Target, the DUF6876 domain-containing protein from Weeksellaceae, possibly one domain of it: MRITDGVKAVADEEKCYWFLDAIVSYQFEEKFKNQEFQVWKIQRIEETKFKLSATNGNKKILVTQDIEYSDFFFSEFTIWKEGGVLLLPSEH
Starting binder, a nanobody of 118 residues: QVQLQESGGGLVQPGGSLRLSCIASGRTDGIYLMGWFRQVPGKERTFVSGIDWDADFTYYVNSVKGRFTISRDRAKNTVYLQMNSLKPEDTAVYYCAALGGKGRATYWGQGTQVTVSS

Folding the sequences together gives this model.
């Protein structure tokens, strides 16, 4: 699997490699089989609490997970998975 | 089909080390992600670590970061998990997993028991 320089840069700067770890952990689950396009998001719901979610290209929700604590600076971060590549939407 | 065979499990005292190995055979072209999961009786299998097959990137569940190291030898179609500073809560059956081929199929090994006990 390939991770773009843009994704690596944000992960380094914001110390959010746990988000990449989570994305990879879910890829082994049956419901991600044949999901060639995935939209992964972390979204702030409280000051330090986030929601992690994934949808496919037609907005079907594949997973949601409550994140009890993160010091991520912004209100949201989105990573796309296209085939075997993790990329920023701006890199498409 | 891909076939996965784990080895290296055993009984070890807290603070000890083990090295797990997983050999992939069969139609291994197209594998792009491999990893380790573990399962305690009565609970679901949970992610431990993963590695990109063609790149240098590795992934870990938070509870093993700094203690476990995943690596691979592509020439031998083998992935390794070096487990250091083992704790009783690491006791589980460890399963090798491979992801690849058409349809992003996941393949599982038979598992190897790791027991950390004084």
């Amino acid at each position: 699997m390939r991770i773009t320089d843009g994704v690596k840069a944000v992960a380094d700067e914001e110390k959010c490699y746990w988000f990449l770890d989570a994305i990879v952990s879910y890829q082994f689950e049956e419901k991600f089989k044949n999901q060639e396009f995935q939209v992964w998001k972390i979204q702030r719901i409280e000051e330090t609490k986030f929601k992690l979610s994934a949808t496919n290209g037609n907005k079907k929700i594949l997973v949601t997970q409550d994140i009890e604590y993160s010091d991520f600076f912004f209100s949201e971060f989105t990573i796309w998975k296209e085939g075997g590549v993790l990329l920023l939407p701006s890199e498409h | 089909q891909v076939q996965l065979q784990e080895s290296g499990g055993g009984l070890v005292q807290p603070g000890g080390s083990l090295r797990l190995s997983c050999i992939a055979s069969g139609r291994t072209d197209g594998i792009y992600l491999m990893g380790w999961f573990r399962q305690v009786p009565g609970k679901e299998r949970t992610f431990v670590s993963g590695i990109d097959w063609d790149a240098d990137f590795t992934y870990y569940v938070n509870s093993v970061k700094g203690r476990f190291t995943i690596s691979r030898d592509r020439a031998k179609n083998t992935v390794y998990l070096q487990m250091n500073s083992l704790k009783p809560e690491d006791t589980a059956v460890y399963y090798c997993a491979a992801l690849g081929g058409k349809g992003r199929a996941t393949y599982w090994g038979q598992g190897t028991q790791v027991t950390v006990s004084s």

Numbering runs straight along each chain and follows no antibody scheme. Where does this nanobody sit? On the target, the site joins the N-terminal residues Met1 and Ile3 to the helical residues Lys8, Tyr17, Leu20, Asp21, Val24, Ser25, Gln27 and Phe28, with Lys81 and Gly83 at the edge.

On the binder, CDR1 brings Tyr32, whose backbone hydrogen-bonds to the backbone of Met1, and Leu33, which lies against Val24. CDR2 brings Asp52 to Met1, Phe57 to Ile3, Lys8, Tyr17 and Leu20, and Tyr59 to Ile3, Leu20, Asp21 and Val24. CDR3 covers Phe28 with Ala97, Leu99 and Thr106, while Arg104 forms a salt bridge with Glu36. The framework helps too: Phe37 meets Phe28, Phe47 meets Ser25, and both the Tyr60 backbone and the Lys65 side chain engage Asp21.

The structures and binding effects described here are computational predictions, not measurements, and only experiments could confirm them. Each candidate is compared with the current lead, at first the starting binder, and its replacements are carried forward only if it outperforms that lead.

Problem: Take one replacement from each CDR: L33M in CDR1, Y59G in CDR2 and T106Y in CDR3. How does the candidate compare with the current lead?

Solution: It scores far below the lead. Leu33 had touched Val24, Tyr59 had covered Ile3, Leu20, Asp21 and Val24, and Thr106 had hydrogen-bonded to the backbone of Phe28. The model now finds no reliable placement for the binder, so no new contacts can be read. One likely contributor is Gly59, which has no side chain to fill the space of a tyrosine.

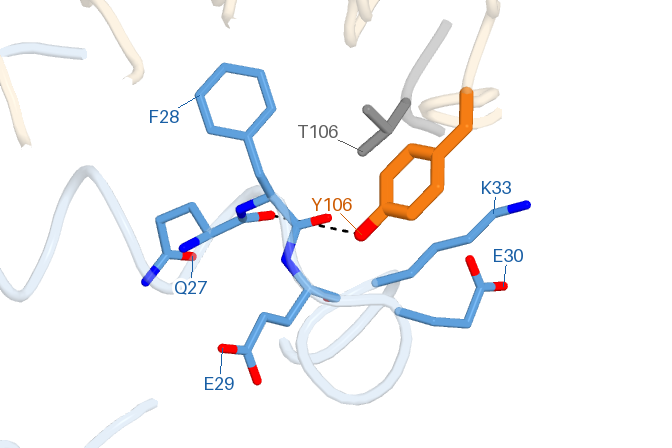
The T106Y replacement near target residues Gln27, Phe28 and Lys33, with the old side chain in gray, the new one in orange and the target in blue. Only one of the repeated predictions is pictured each time, with dashes for its possible hydrogen bonds; the text counts only contacts that most of the models share.

Problem: Y32V in CDR1 and D52N in CDR2 both fall beside the target's first residue. What do they do together?

Solution: The pair is a much poorer predicted binder than the lead. Tyr32 and Asp52 had both rested on Met1, with the Tyr32 backbone bonded to it as well. The variant has no dependable pose. Those few contacts don't explain so large a drop, and the two replacements can't be told apart.

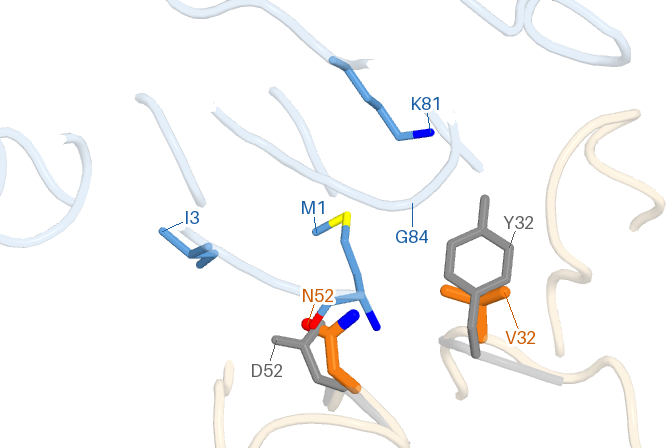
Y32V and D52N laid onto the earlier design's pose, beside target residues Met1, Ile3, Lys81 and Gly84.

Problem: Now L33Y in CDR1, D52Q in CDR2 and R104K in CDR3. Does this trio improve on the lead?

Solution: No, it underperforms badly in silico. Before the change, Leu33 lay on Val24, Asp52 on Met1, and Arg104 bridged to Glu36 while touching Gly83. Afterwards the binding mode is too uncertain to interpret. Perhaps Tyr33 is too bulky for a place that held leucine, but the trio doesn't isolate it.

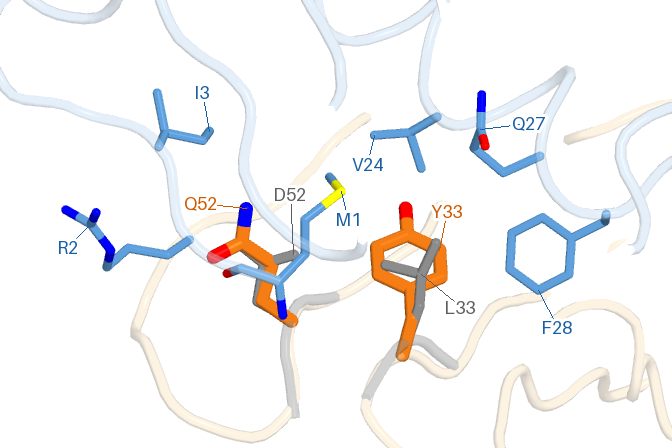
L33Y and D52Q laid onto the earlier design's pose, near target residues Met1, Ile3, Val24 and Phe28.

Problem: Consider F57Q in CDR2 together with L99Y and G103A in CDR3. What should we expect?

Solution: This candidate is expected to reduce affinity strongly, and here the model does give a pose to inspect. Phe57 had covered Ile3, Lys8, Tyr17 and Leu20, whereas Gln57 keeps only Ile3. Tyr99 still meets Gln27 and Phe28, and residue 103 stays at the margin near Lys33 and Asn34. Leu33 gains Gln27, and the Asp52 side chain gains a hydrogen bond to the backbone of Met1. The likeliest cost is swapping an aromatic ring for a polar chain at 57.

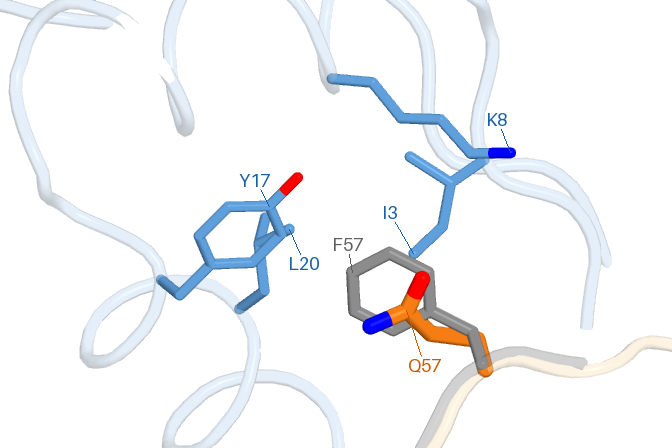
The F57Q replacement facing target residues Ile3, Lys8, Tyr17 and Leu20.

Problem: Y59T trims a CDR2 side chain, G103Y adds a large one to CDR3, and R104K exchanges one positive charge for another. Where does the balance fall?

Solution: The candidate scores far below the lead. Tyr59 had reached Ile3, Leu20, Asp21 and Val24, Gly103 had only grazed Lys33 and Asn34, and Arg104 had bridged to Glu36. None of these can be traced in the variant, whose pose is unsettled. Threonine is much smaller than tyrosine and has no ring, which may leave the helix poorly covered.

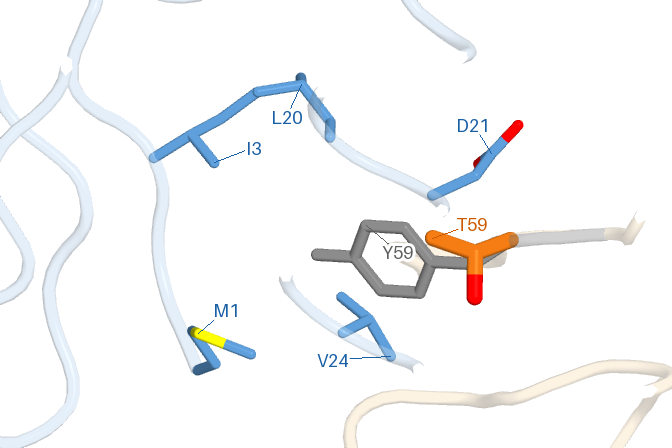
The Y59T replacement near target residues Ile3, Leu20, Asp21 and Val24.

Problem: Two CDR3 positions change: G100D, at a position without steady target contact, and R104K. Is the result better or worse?

Solution: It is a better predicted binder and becomes the current lead, so Asp100 and Lys104 are carried forward. Asp100 still makes no steady contact. Lys104 keeps the salt bridge with Glu36 and trades Gly83 for Asn34. Arg104 had also sat close to the like-charged Lys81, and relief of that repulsion may help, though the share due to G100D is unknown.

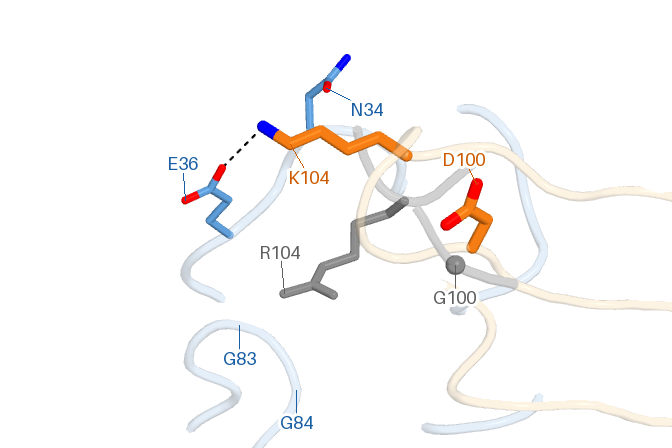
G100D and R104K near target residues Asn34, Glu36, Gly83 and Gly84.

Problem: Three CDR2 positions turn aliphatic at once: D52I, W53L and Y59V. Can greasy side chains serve here?

Solution: Not in this combination, which scores far below the lead. Asp52 had touched Met1, Trp53 had no steady target contact, and Tyr59 had spanned Ile3, Leu20, Asp21 and Val24. The model can't place the new version with confidence. Valine is greasy but lacks the size and ring of Tyr59, a plausible part of the loss.

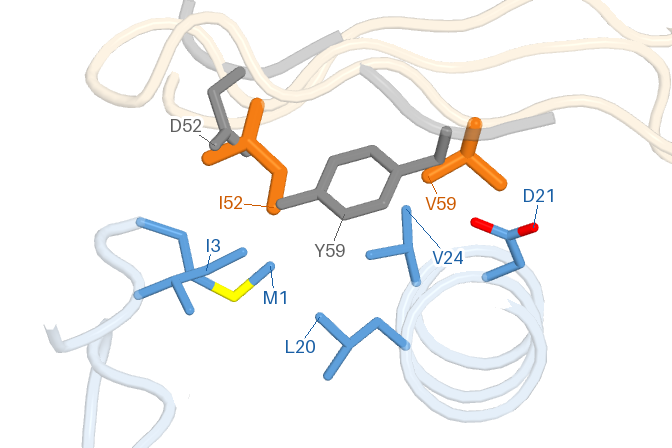
D52I and Y59V near target residues Met1, Ile3, Leu20, Asp21 and Val24.

Problem: F57I in CDR2 joins A97G and L99I in CDR3. How much do these modest reductions and reshapings matter?

Solution: They make a poorer predicted binder, though the pose survives. In the current lead Phe57 meets Ile3 and Lys8; Ile57 keeps only Ile3. Gly97 merely grazes Phe28, where Ala97 had rested. Ile99 holds Gln27 and Phe28, and Trp108 newly reaches Phe28, but Thr106 loses its hydrogen bond to that residue's backbone. Smaller side chains at 57 and 97 probably cover less of the target.

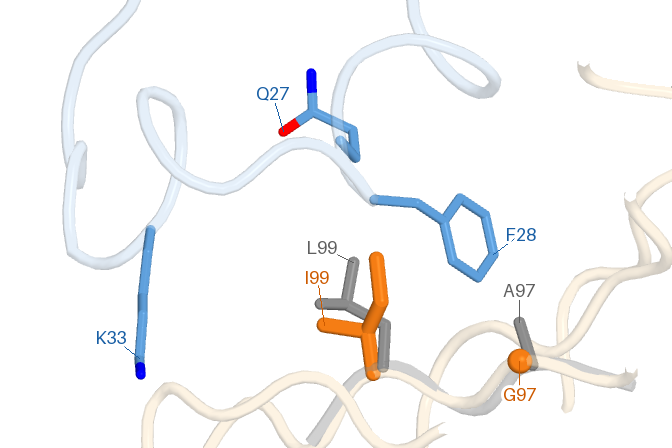
A97G and L99I near target residues Gln27, Phe28 and Lys33.

Problem: In CDR3, L99S exchanges a greasy side chain for a small polar one, and A105V adds a little bulk. What is the effect?

Solution: The candidate is computed to be unfavorable relative to the lead. Leu99 had covered Gln27 and Phe28, while Ser99 keeps only Phe28. Leu33 picks up Gln27, and residue 105 makes the same faint contact with Lys33 as before. A short serine presumably buries less greasy surface than leucine.

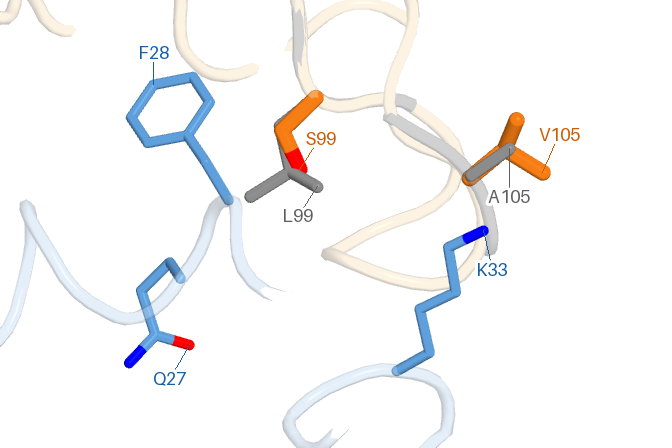
L99S and A105V near target residues Gln27, Phe28 and Lys33.

Problem: Within CDR1, G30S changes a residue with no steady target contact, and Y32E puts a negative charge beside Met1. Does the score move?

Solution: Hardly at all; the candidate is level with the lead, which stays in place. Glu32 preserves both the backbone pairing with Met1 and the contact against it, and Ser30 remains clear of the target. With the contacts unchanged, an even result makes sense.

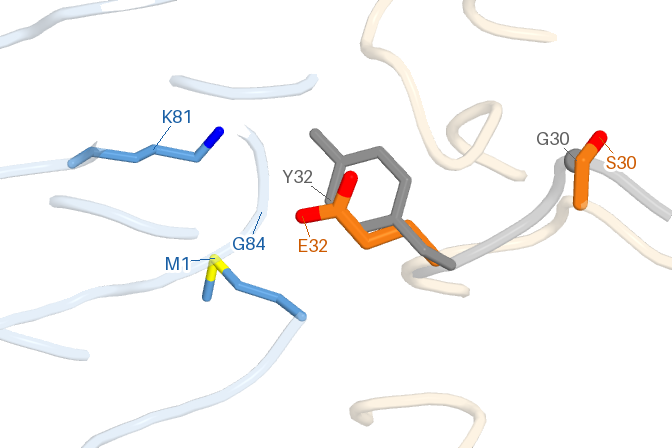
G30S and Y32E near target residues Met1, Lys81 and Gly84.

Problem: L33S, D52E and L99Y touch all three CDRs. Does keeping the negative charge at 52 protect the design?

Solution: It doesn't rescue this candidate, which scores far below the lead. Leu33 had rested on Met1 and Val24, Asp52 on Met1, and Leu99 on Gln27 and Phe28. No trustworthy arrangement emerges for their successors. Serine is small and polar where Leu33 was greasy, a likely weakness, but the three effects remain entangled.

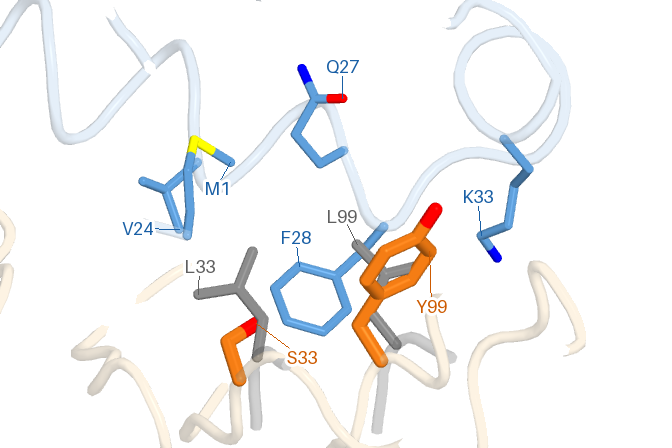
L33S and L99Y near target residues Met1, Val24, Gln27 and Phe28.

Problem: Y32I in CDR1, Y59R in CDR2 and K104Q in CDR3 come together. What happens to the predicted affinity?

Solution: It is expected to fall sharply. Tyr32 had paired with Met1, Tyr59 had met Ile3, Leu20, Asp21 and Val24, and Lys104 had bridged to Glu36 and touched Asn34. The variant settles into no clear pose. A charged arginine probably sits badly among Ile3, Leu20 and Val24, though the trio doesn't single it out.

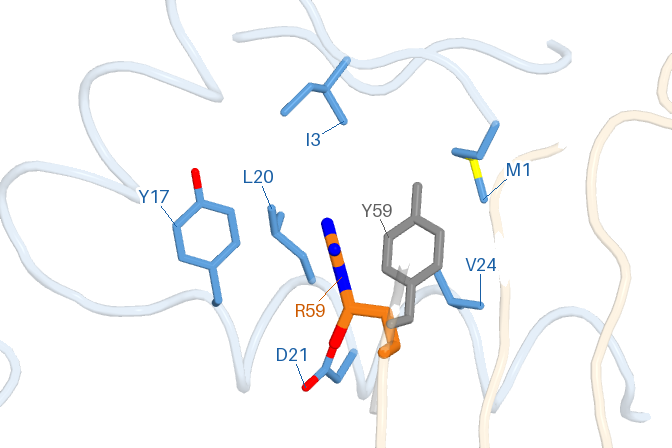
The Y59R replacement near target residues Ile3, Tyr17, Leu20, Asp21 and Val24.

Problem: L33M is a mild change in CDR1, whereas D52F and A55F bring two aromatic rings into CDR2. Could the extra rings help?

Solution: The computed answer is firmly negative, with the candidate far behind the lead. Leu33 had touched Met1 and Val24, Asp52 had touched Met1, and Ala55 had only skimmed Met1. How the new side chains would sit is unclear. Two large rings may crowd the area around Met1.

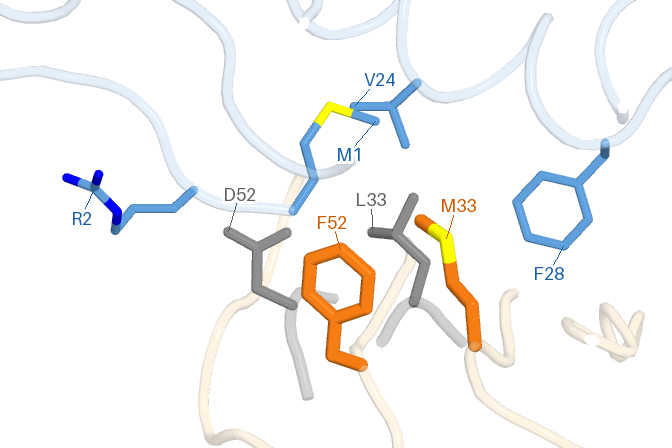
L33M and D52F near target residues Met1, Val24 and Phe28.

Problem: Y32R adds a positive charge in CDR1, W53S shrinks a CDR2 side chain, and T106I removes a hydroxyl from CDR3. Is the trio tolerated?

Solution: It is a far poorer predicted binder. Tyr32 had paired with Met1, Trp53 had no steady partner, and the Thr106 side chain had hydrogen-bonded to the backbone of Phe28. The model offers no firm pose in their place. Isoleucine's side chain can't make that last bond, which may account for some of the decline.

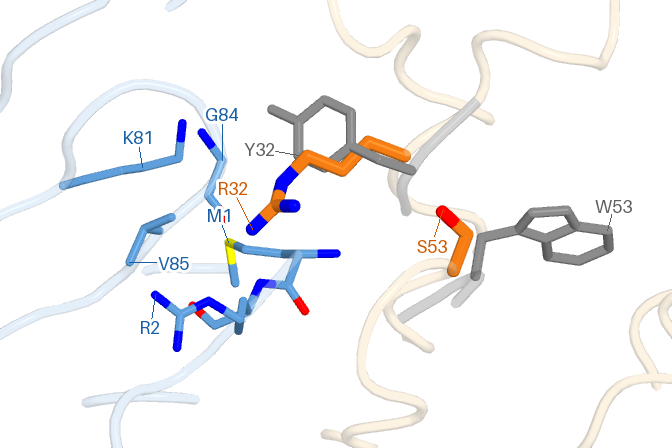
Y32R and W53S laid onto the earlier design's pose, near target residues Met1, Lys81 and Gly84.

Problem: G35D in CDR1, D52E in CDR2 and L99K in CDR3 leave a charged residue at each position. How do they fare?

Solution: They underperform heavily in silico. Gly35 had brushed Phe28, Asp52 had rested on Met1, and Leu99 had covered Gln27 and Phe28. The replacements yield no well-defined complex. New charges at 35 and 99 would both lie near the greasy ring of Phe28, a plausible reason for the loss.

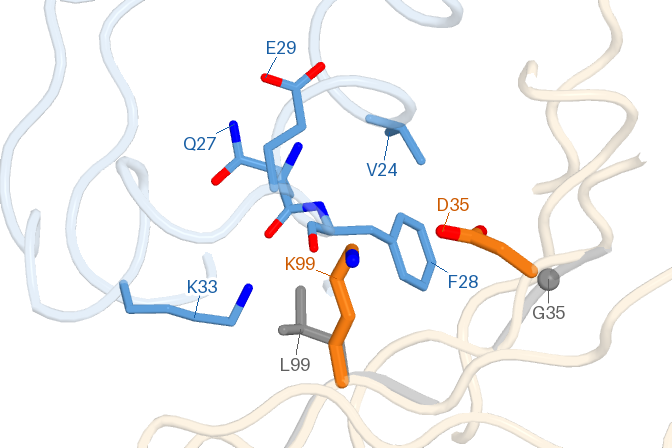
G35D and L99K laid onto the earlier design's pose, near target residues Val24, Gln27, Phe28 and Lys33.

Problem: Y32D offers a shorter acid in CDR1, F57L a smaller greasy chain in CDR2, and A105V a slightly larger one in CDR3. Is the lead beaten?

Solution: The lead holds, since this candidate scores below it. The Asp32 side chain hydrogen-bonds to the backbone of Met1, but the former backbone pairing and the packing there are gone. Leu57 retains Ile3 and loses Lys8, and Val105 still just grazes Lys33. The lost contacts at 32 and 57 fit the decline, without showing which matters more.

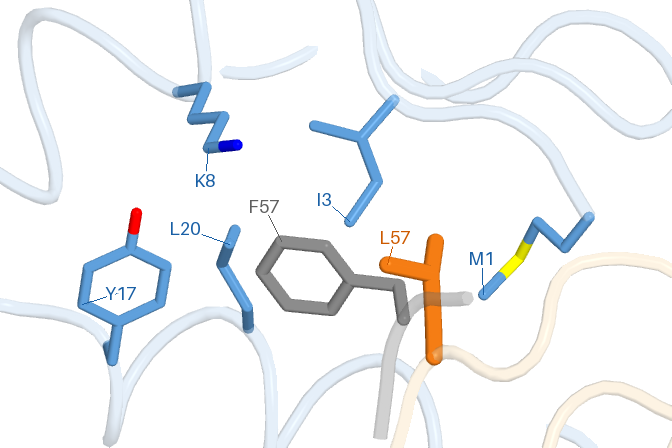
The F57L replacement near target residues Ile3, Lys8, Tyr17 and Leu20.

Problem: Y32E returns in CDR1, now alongside L99S and G101P in CDR3. What does this combination do?

Solution: It outperforms the lead in silico and takes its place, carrying Glu32, Ser99 and Pro101 forward. Glu32 keeps its pairing with Met1 and adds a salt bridge with Lys81. Ser99 still touches Phe28 and now hydrogen-bonds to the Gln27 backbone and to Lys33. Pro101 grazes Lys33, and Leu33 extends to Gln27 and Phe28. The new polar and charged contacts probably contribute, but no variant separates the three replacements.

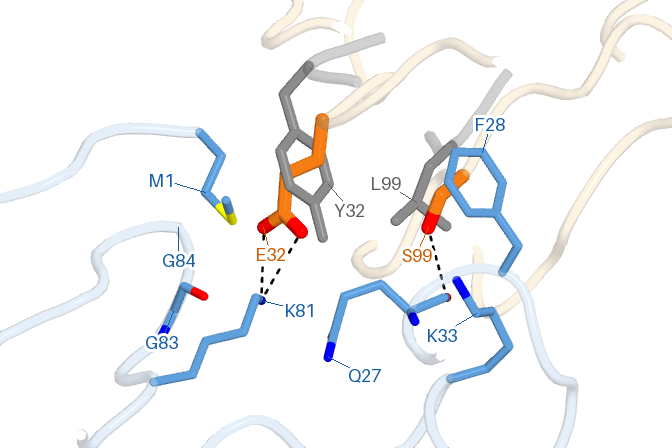
Y32E and L99S near target residues Met1, Gln27, Phe28, Lys33 and Lys81.

Problem: M34V in CDR1 and A105V in CDR3 exchange greasy residues at the rim of the contact. Is there anything to gain?

Solution: Nothing appreciable; the candidate draws even with the lead, which is retained. Val34 grazes Phe28 just as Met34 did, and Val105 does the same at Lys33. Both replacements stay greasy and neither changes its contact, consistent with the flat result.

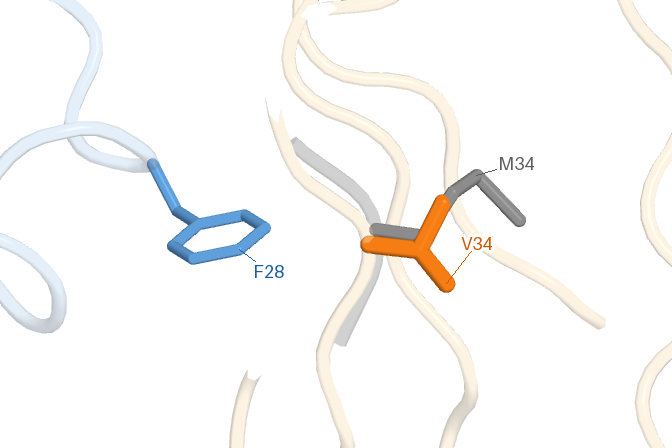
The M34V replacement near target residue Phe28.

The overall best is therefore the lead carrying Y32E, L99S, G100D, G101P and R104K, which scores far above the starting binder: QVQLQESGGGLVQPGGSLRLSCIASGRTDGIELMGWFRQVPGKERTFVSGIDWDADFTYYVNSVKGRFTISRDRAKNTVYLQMNSLKPEDTAVYYCAASDPKGKATYWGQGTQVTVSS

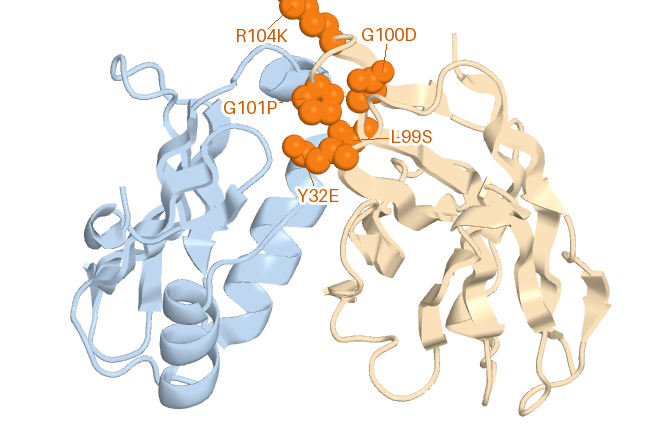
The whole final complex, with the target in pale blue, the binder in pale orange and the side chains that differ from the start as orange spheres.

What, then, does this target want from a binder? The predictions favor a broad greasy surface over the helix, with polar and charged contacts around it.

At 59, keep the large aromatic tyrosine against Ile3, Leu20, Asp21 and Val24. Glycine, threonine, valine and arginine all appear in candidates that fall far behind. At 57, keep phenylalanine near Ile3, Lys8 and Tyr17, since glutamine, isoleucine and leucine all accompany losses. At 33, leucine is the safe choice, as methionine, tyrosine and serine each occur in heavy losers. These replacements always came with others, so the individual costs remain uncertain.

Phe28 is the hub, met by Leu33, Phe37, Ala97, Ser99 and Thr106. Threonine at 106 can both touch it and bond to its backbone; tyrosine and isoleucine appear only in failing combinations. Serine at 99 depends on its setting: it lost alongside A105V but won beside Glu32 and Pro101.

Near Met1, glutamate at 32 is promising because it can also reach Lys81, whereas valine, isoleucine, arginine and aspartate appear only in losing sets. Asp52 is best left alone. Even glutamate there accompanied large losses, so charge alone doesn't explain its role. At 104, a positive side chain suits the neighborhood of Glu36 and Asn34, with lysine present in the best design.

Avoid shrinking the aromatic residues of CDR2 that touch the target, placing charges against Phe28, or crowding Met1 with bulk. The rim at 34 and 105 seems more forgiving of small greasy changes. The framework contacts from Phe37, Phe47, Tyr60 and Lys65 were never varied, so keeping them is prudent rather than proven.